# Fitting a minibinder to a Microbulbifer glyoxalase

A leucine projects from a helix at the centre of this site, with acidic side chains farther along the helix and a loop running alongside. The target was a glyoxalase from an unclassified Microbulbifer, possibly just one domain of it, and the starting design was a 90-residue minibinder.

Target sequence: MQILLNIDVDDLSRGSNFYCDAFGLHEGRRLGTDVVEILGGSIPIFLKQRDPGAWPINSKKNINSYDRHWTPVHMDVVVEELLLAIERVVDTGGQMNGNIQKRKWGIKASLSDPFGNSYYLMQFNKGGSAAADL

Starting design: MRRYIADARDQAGTRYTIRFEVDAEKEQAPIPPARVTVVRYPSPGRREPMAAVIIASALRDDAGRLRIPVIAEDADGQNYFVRGVARELN

Here is the predicted structure of the unmutated complex.
Amino acid sequence: MQILLNIDVDDLSRGSNFYCDAFGLHEGRRLGTDVVEILGGSIPIFLKQRDPGAWPINSKKNINSYDRHWTPVHMDVVVEELLLAIERVVDTGGQMNGNIQKRKWGIKASLSDPFGNSYYLMQFNKGGSAAADL
Amino acid sequence: MRRYIADARDQAGTRYTIRFEVDAEKEQAPIPPARVTVVRYPSPGRREPMAAVIIASALRDDAGRLRIPVIAEDADGQNYFVRGVARELN
């Protein structure tokens, strides 16, 4: 079994620049004019350009939006240097939300991408890992 | 030790100054808070000293200019992500 992450974006070039520059990833395949594969993480990411309000599952009542909102699912991104990762996120159109959280295993911050998603960036202490320390 | 000042901003565009000292032989090491001074300027003519809570190493940009990202904290415990390009003080 393999998991693929799909992220809708309102601008494919802006989305690719964000994920490549903020997370140190790189483009893979381009599929047609509206999809780009992003590689270099633990799972492949597919960015899909979608106009706002174009989501079809419950088309007239379930509208795609790029405003920040709470969702029951989120991504945690482990980074080597938290402040440098925050800087890359902010430089590419994201933002830091709230305060840095200190834990015995390391430090973390809540961030938003420019497409309405919230993430945690997590820096583990030297020699730590997500599986061992969480 | 070399001394630097950065004209810096947070995400909202509020202005800060960051003064810091770097050991030239250990430029990539994290800078201890005792060697960093942060002042926030929330409006013209107003200044607020800040605690430097988390400090990265000083970094070189593509033009070779030195910068330092900092998490600063106000008296209410609110964090601010602050960064800017530094120049050396003589």

The structures and binding effects described here, however plausible, were computed and never measured. Every substitution was made in the binder, on the best design so far.

## Variant 1

Arg67 to Gln, Ile71 to Leu and Gly77 to Ser came together. Arg67 had formed a salt bridge with target Glu87, Ile71 had packed against target Leu83, Met96 and Ile100, and the Gly77 backbone had hydrogen-bonded to target Asn99.

Relative to the starting design, this was predicted to be a far poorer binder. No reliable pose emerged. Losing the salt bridge may have contributed, but the three effects could not be separated.

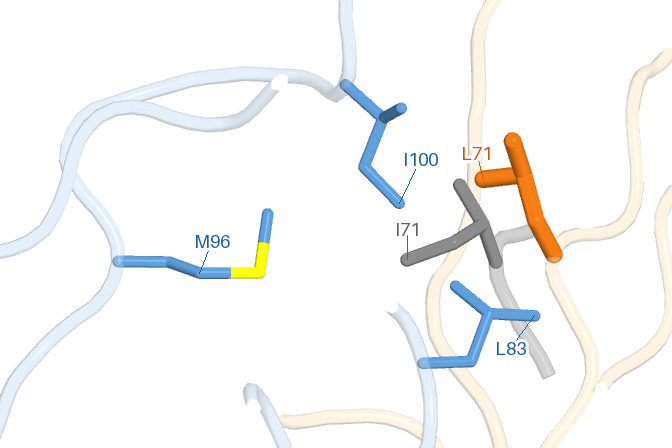
Ile71 to Leu beside target Leu83, Met96 and Ile100, with the old side chain gray, the new one orange and target residues blue. Dashes in these pictures mark polar contacts in a single prediction; some don't hold up in repeat predictions, and the text doesn't count them.

## Variant 2

Val53 to Thr altered a strand residue that only grazed target Lys102. According to the model, it probably lowered affinity, and the binder's placement became uncertain. So marginal a contact did not explain the loss.

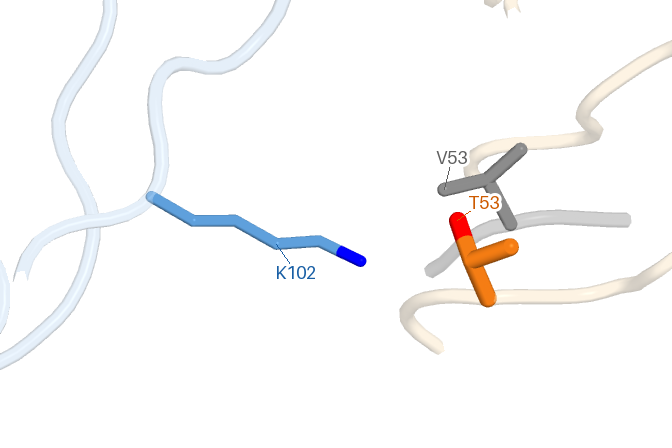
Val53 to Thr near target Lys102.

## Variant 3

This variant combined Ile54 to Val, Arg67 to Asp and Arg83 to Gln. Ile54 had rested on target Leu83 and Ile100. Both arginines had paired with target Glu87, and Arg83 also with target Asp91.

The starting design was expected to be much the better binder. The variant had no dependable pose, plausibly because it took away two positive charges and added a negative one opposite an acidic patch.

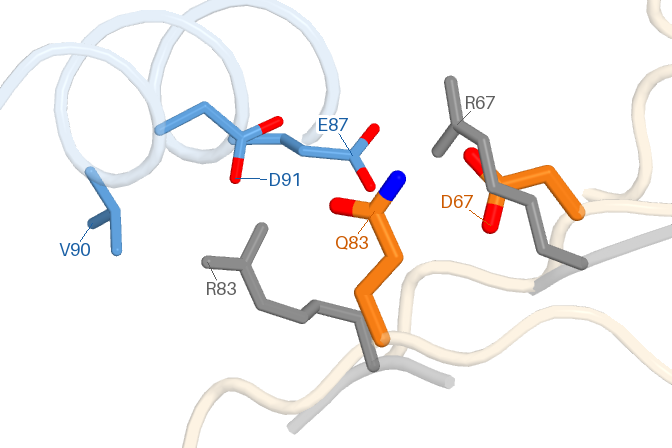
Arg83 to Gln and Arg67 to Asp, laid onto the earlier pose, with target Glu87, Val90 and Asp91.

## Variant 4

Gln11 to Tyr accompanied Ile55 to Val and Gly77 to His. Gln11, in a loop, had touched target Val90, Gln95 and Met96 and hydrogen-bonded to the Met96 backbone. Ile55 had brushed target Leu83, and Gly77 had made its backbone bond to target Asn99.

The prediction was for much less avid binding, with no convincing pose. Rings at positions 11 and 77 may have been too bulky, though neither was tried alone.

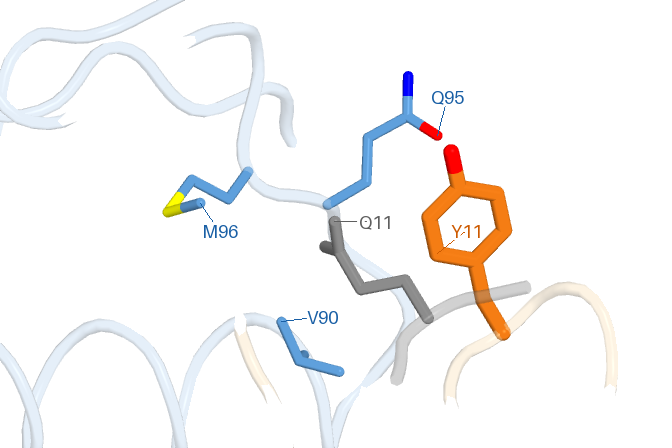
Gln11 to Tyr, laid onto the earlier pose, with target Val90, Gln95 and Met96.

## Variant 5

Pro69 to Ala trimmed a strand residue lying against target Leu83. With it in place, the modelled binder appeared to match the starting design, which was kept.

Alanine still reached Leu83, so a small nonpolar side chain seemed sufficient. Binder Ile55 and Phe81 also settled on that leucine, while Gln11 lost its hold on target Gln95 and Met96.

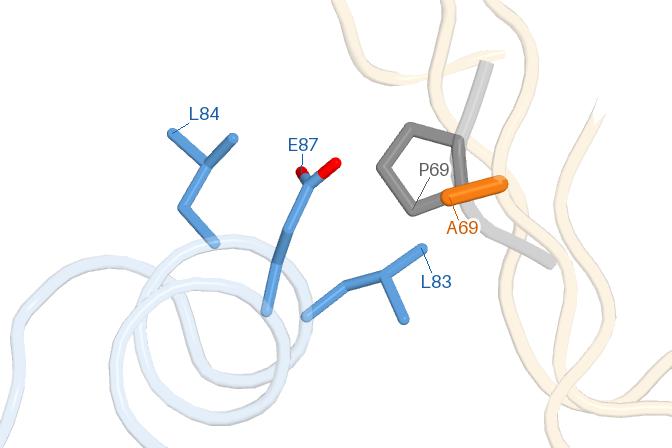
Pro69 to Ala with target Leu83, Leu84 and Glu87.

## Variant 6

Binder Arg83 to Met replaced the strand residue that bridged target Glu87 and Asp91. Interaction with the target was predicted to be strongly disfavoured, and no trustworthy pose remained. Methionine keeps much of arginine's reach but none of its charge, which suggested that the salt bridges were what mattered.

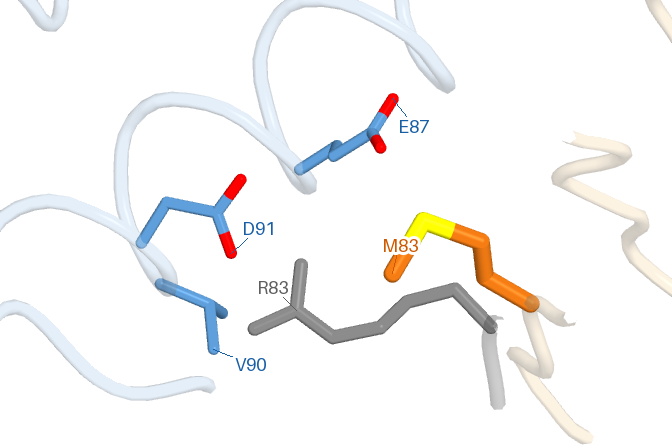
Arg83 to Met with target Glu87, Val90 and Asp91.

## Variant 7

Binder Arg83 to Ile put a shorter, branched side chain in place of the partner of target Glu87 and Asp91. This made a far poorer predicted binder than the starting design, again without a settled pose. Like methionine, isoleucine offers carboxylates neither charge nor hydrogen bonds, the likely cause of both losses.

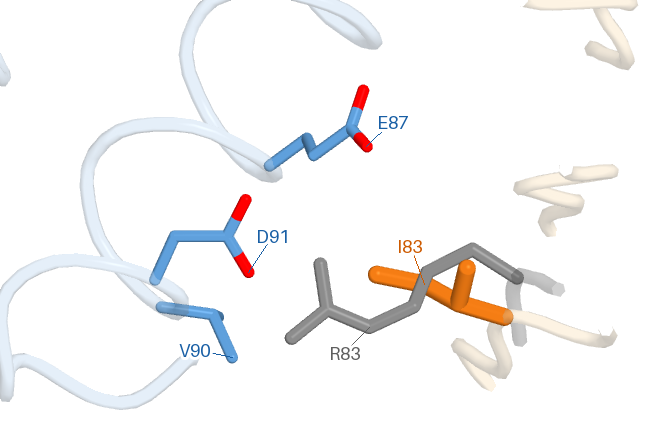
Arg83 to Ile with target Glu87, Val90 and Asp91.

## Variant 8

Ile54 to Phe, Pro69 to Tyr and Arg83 to Glu were made together. Ile54 and Pro69 had both contacted target Leu83, Ile54 had also reached target Ile100, and Arg83 had paired with the two acids.

In the model, affinity probably fell sharply, and the pose was unresolved. Removing Arg83 alone had already been costly, and glutamate would be expected to add repulsion, so little could be learned about the aromatic rings.

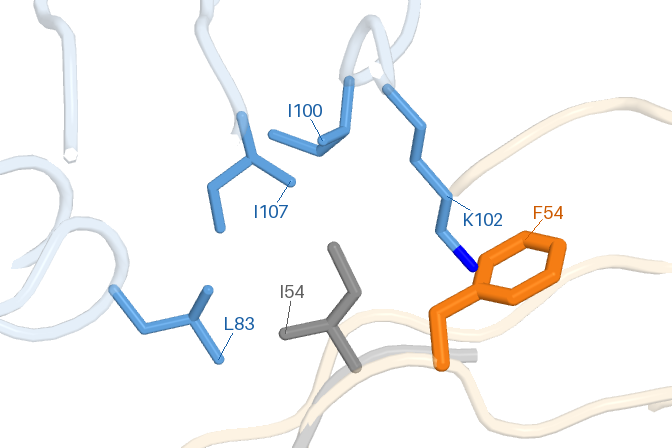
Ile54 to Phe, laid onto the earlier pose, with target Leu83, Ile100, Lys102 and Ile107.

## Variant 9

Tyr80 to Glu changed a strand residue with no persistent target contact. The variant was expected to match the starting design, and was not carried forward.

Glutamate likewise made no lasting contact, which probably explained the tolerance. Elsewhere, binder Ile54 left target Leu83 and Ile100, while binder Ile55 and Asn79, respectively, took up packing against them.

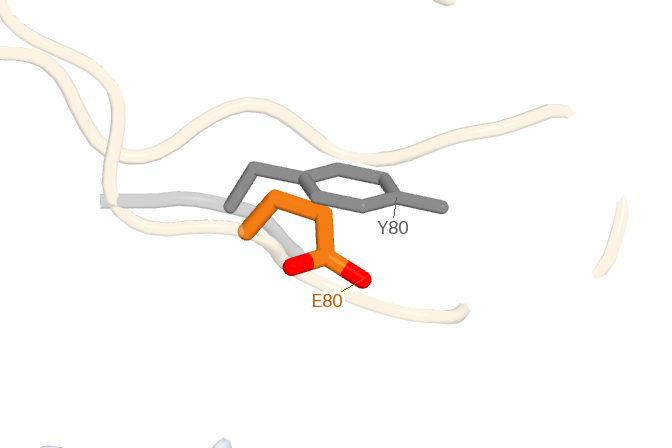
Tyr80 to Glu, with no target residue close enough to be drawn.

## Variant 10

Asn79 to Lys replaced a strand residue that had lain against target Asn99 and hydrogen-bonded to both it and the target Ile100 backbone. The prediction was that it might well bind just as before, and the starting design stayed.

Lysine lost those bonds and packed on Ile100 instead. Its long aliphatic stem may have compensated, as may new packing of binder Ile55 and Phe81 on target Leu83.

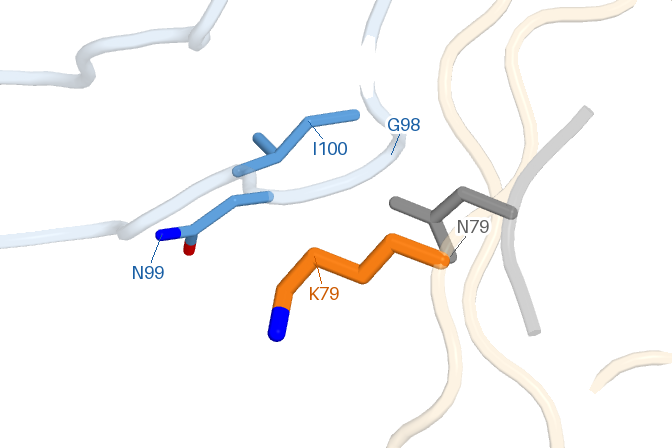
Asn79 to Lys with target Gly98, Asn99 and Ile100.

## Variant 11

Gln11 to Asn shortened the loop residue that had touched target Val90, Gln95 and Met96 and bonded to the Met96 backbone. The modelled variant appeared to outbind the starting design and became the best design so far.

Asparagine only skimmed Val90. Binder Ile55 and Phe81 gained contact with target Leu83 as Ile54 and Ala56 lost it. Similar shifts had occurred in neutral variants, so the contacts did not readily explain the gain.

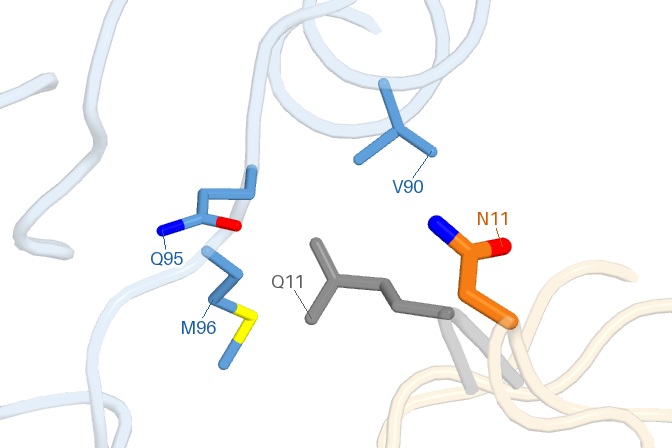
Gln11 to Asn with target Val90, Gln95 and Met96.

## Variant 12

Pro30 to Glu, Leu59 to Arg and Asn79 to Leu were added to the Asn11 design. Pro30 had made no lasting contact, Leu59 had packed on target Leu84, and Asn79 had bonded to target Asn99 and Ile100.

Interaction with the target was predicted to be favoured, and all three were carried forward. The pose shifted. Arg59 formed salt bridges with target Glu87 and Asp91, while binder Arg67 lost its bridge. Leu79 made a backbone-to-backbone hydrogen bond with target Ile100 and packed against it, Lys102 and Ile107. Binder Asn11 now bonded to the backbone of target Met96 and Gly98, and Glu30 made no steady contact.

Positive charge at the acids and a nonpolar side chain near the isoleucines both made chemical sense, but no single substitution could be credited.

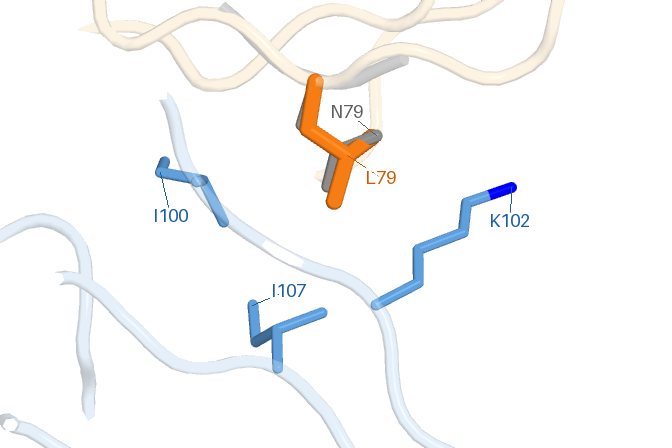
Asn79 to Leu, with the old binder laid onto the new pose, beside target Ile100, Lys102 and Ile107.

## Variant 13

Ser57 to His enlarged a strand residue that had scarcely reached target Leu83 and Leu84. Relative to the best design so far, this made a better predicted binder, and it was kept.

Histidine packed against both leucines, with no other contact changes. Its ring probably covered hydrophobic surface that serine had been too small to bury.

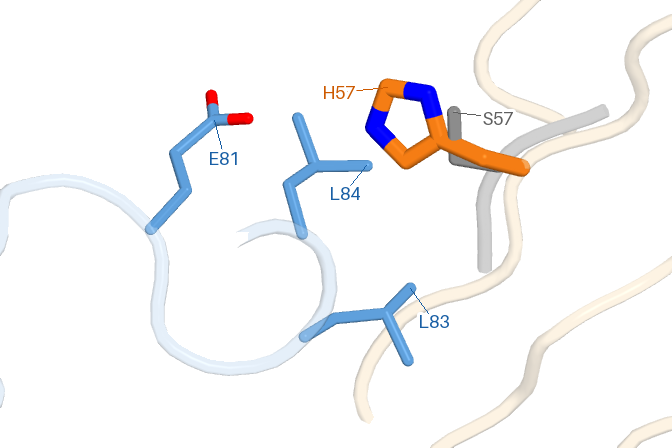
Ser57 to His with target Glu81, Leu83 and Leu84.

## Variant 14

Pro69 to Ala was tried in the His57 design, where proline touched target Leu83 and Glu87. By the model, it probably did not alter affinity, and proline stayed.

Alanine kept the Leu83 contact but lost Glu87, while binder Arg83 gained packing on target Val90. Again, a small nonpolar residue seemed enough.

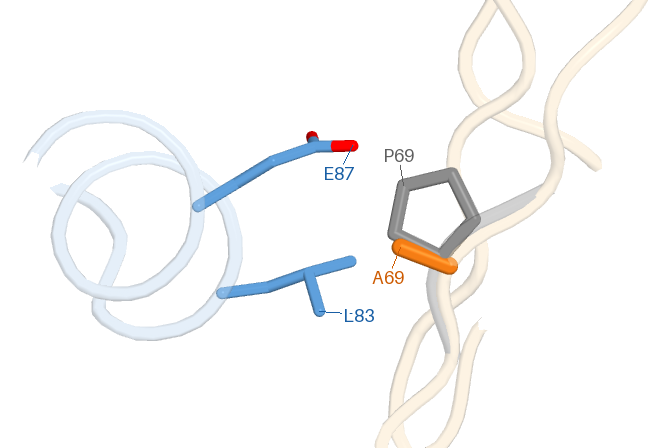
Pro69 to Ala with target Leu83 and Glu87.

## Variant 15

Pro44 to Asp changed a loop residue with no regular target contact. The best design so far was expected to be matched as a binder, and it was retained. Aspartate also stayed clear of the target, presumably leaving its charge in solvent.

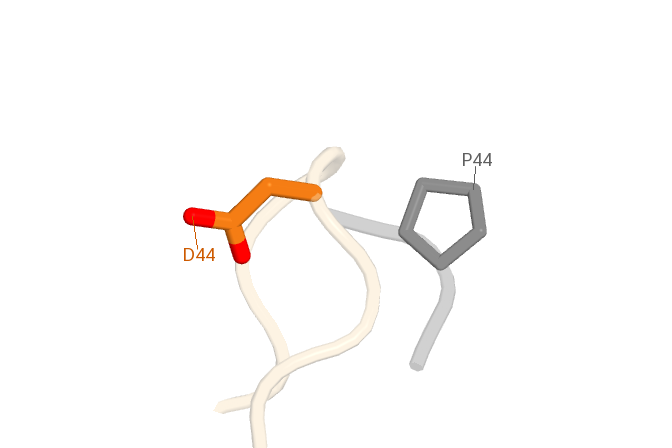
Pro44 to Asp, with the old binder laid onto the new pose and no target residue close enough to be drawn.

## Variant 16

Asn11 to Glu, Ile71 to Met and Phe81 to His came together. Asn11 had bonded to the backbone of target Met96 and Gly98, Ile71 had packed on target Leu83 and Ile100, and Phe81 had lain against target Leu83, Ile86, Glu87 and Met96.

The prediction was that this variant might well bind less avidly, and it was set aside. Glu11 touched Met96 and Gly98 without the hydrogen bonds. Met71 additionally reached target Leu82 and Ile107, while His81 left Leu83, touched Ile100 and hydrogen-bonded to Glu87. The lost backbone bonds or the polar ring among hydrophobic residues could have outweighed the new contacts, but neither was isolated.

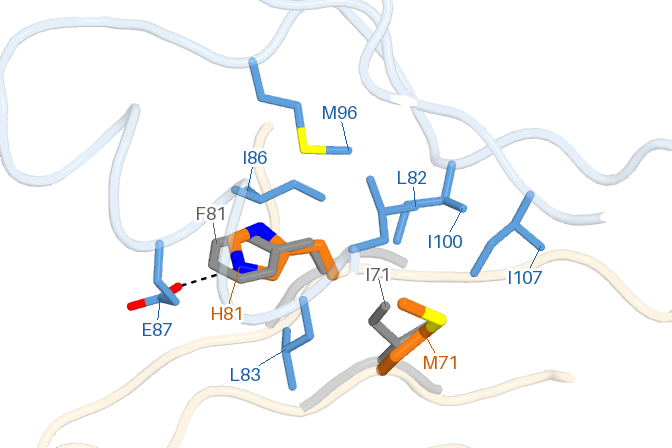
Phe81 to His and Ile71 to Met with target Leu82, Leu83, Ile86, Glu87, Met96, Ile100 and Ile107.

## What the predictions favour

The best design overall was variant 13, carrying Gln11 to Asn, Pro30 to Glu, Ser57 to His, Leu59 to Arg and Asn79 to Leu. It was predicted to bind far better than the start, with a confidently modelled interface.

Final design: MRRYIADARDNAGTRYTIRFEVDAEKEQAEIPPARVTVVRYPSPGRREPMAAVIIAHARRDDAGRLRIPVIAEDADGQLYFVRGVARELN

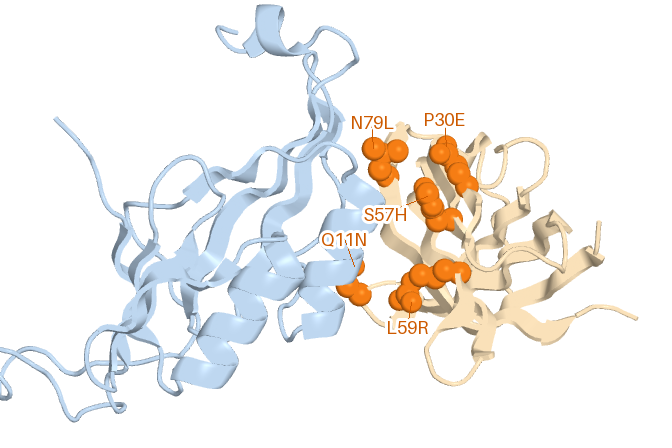
The final complex, with the target pale blue, the binder pale orange and side chains that differ from the start as orange spheres.

The predictions favoured positive charge opposite target Glu87 and Asp91. Binder Arg83 bridged both, and Arg59 ended up paired with Glu87. They also favoured covering target Leu83, using binder Ile55, Ile71, Phe81, a small residue at 69 and the His57 ring, which extended over target Leu84.

Along the target's loop, the favoured design used a short amide, Asn11, to bond to the Met96 and Gly98 backbone, and a nonpolar Leu79 against Ile100. Binder Gln78 bonded to the Ile100 backbone and Glu73 paired with target Lys102, though neither was varied. Glu30 sat near the like-charged target Glu81 and had no demonstrated benefit.

The clearest thing to avoid was replacing binder Arg83, since every such variant was predicted to bind far worse. Threonine at 53 was also disfavoured. The evidence against larger residues at 77 or histidine at 81 was weaker, because these were only tried alongside other substitutions.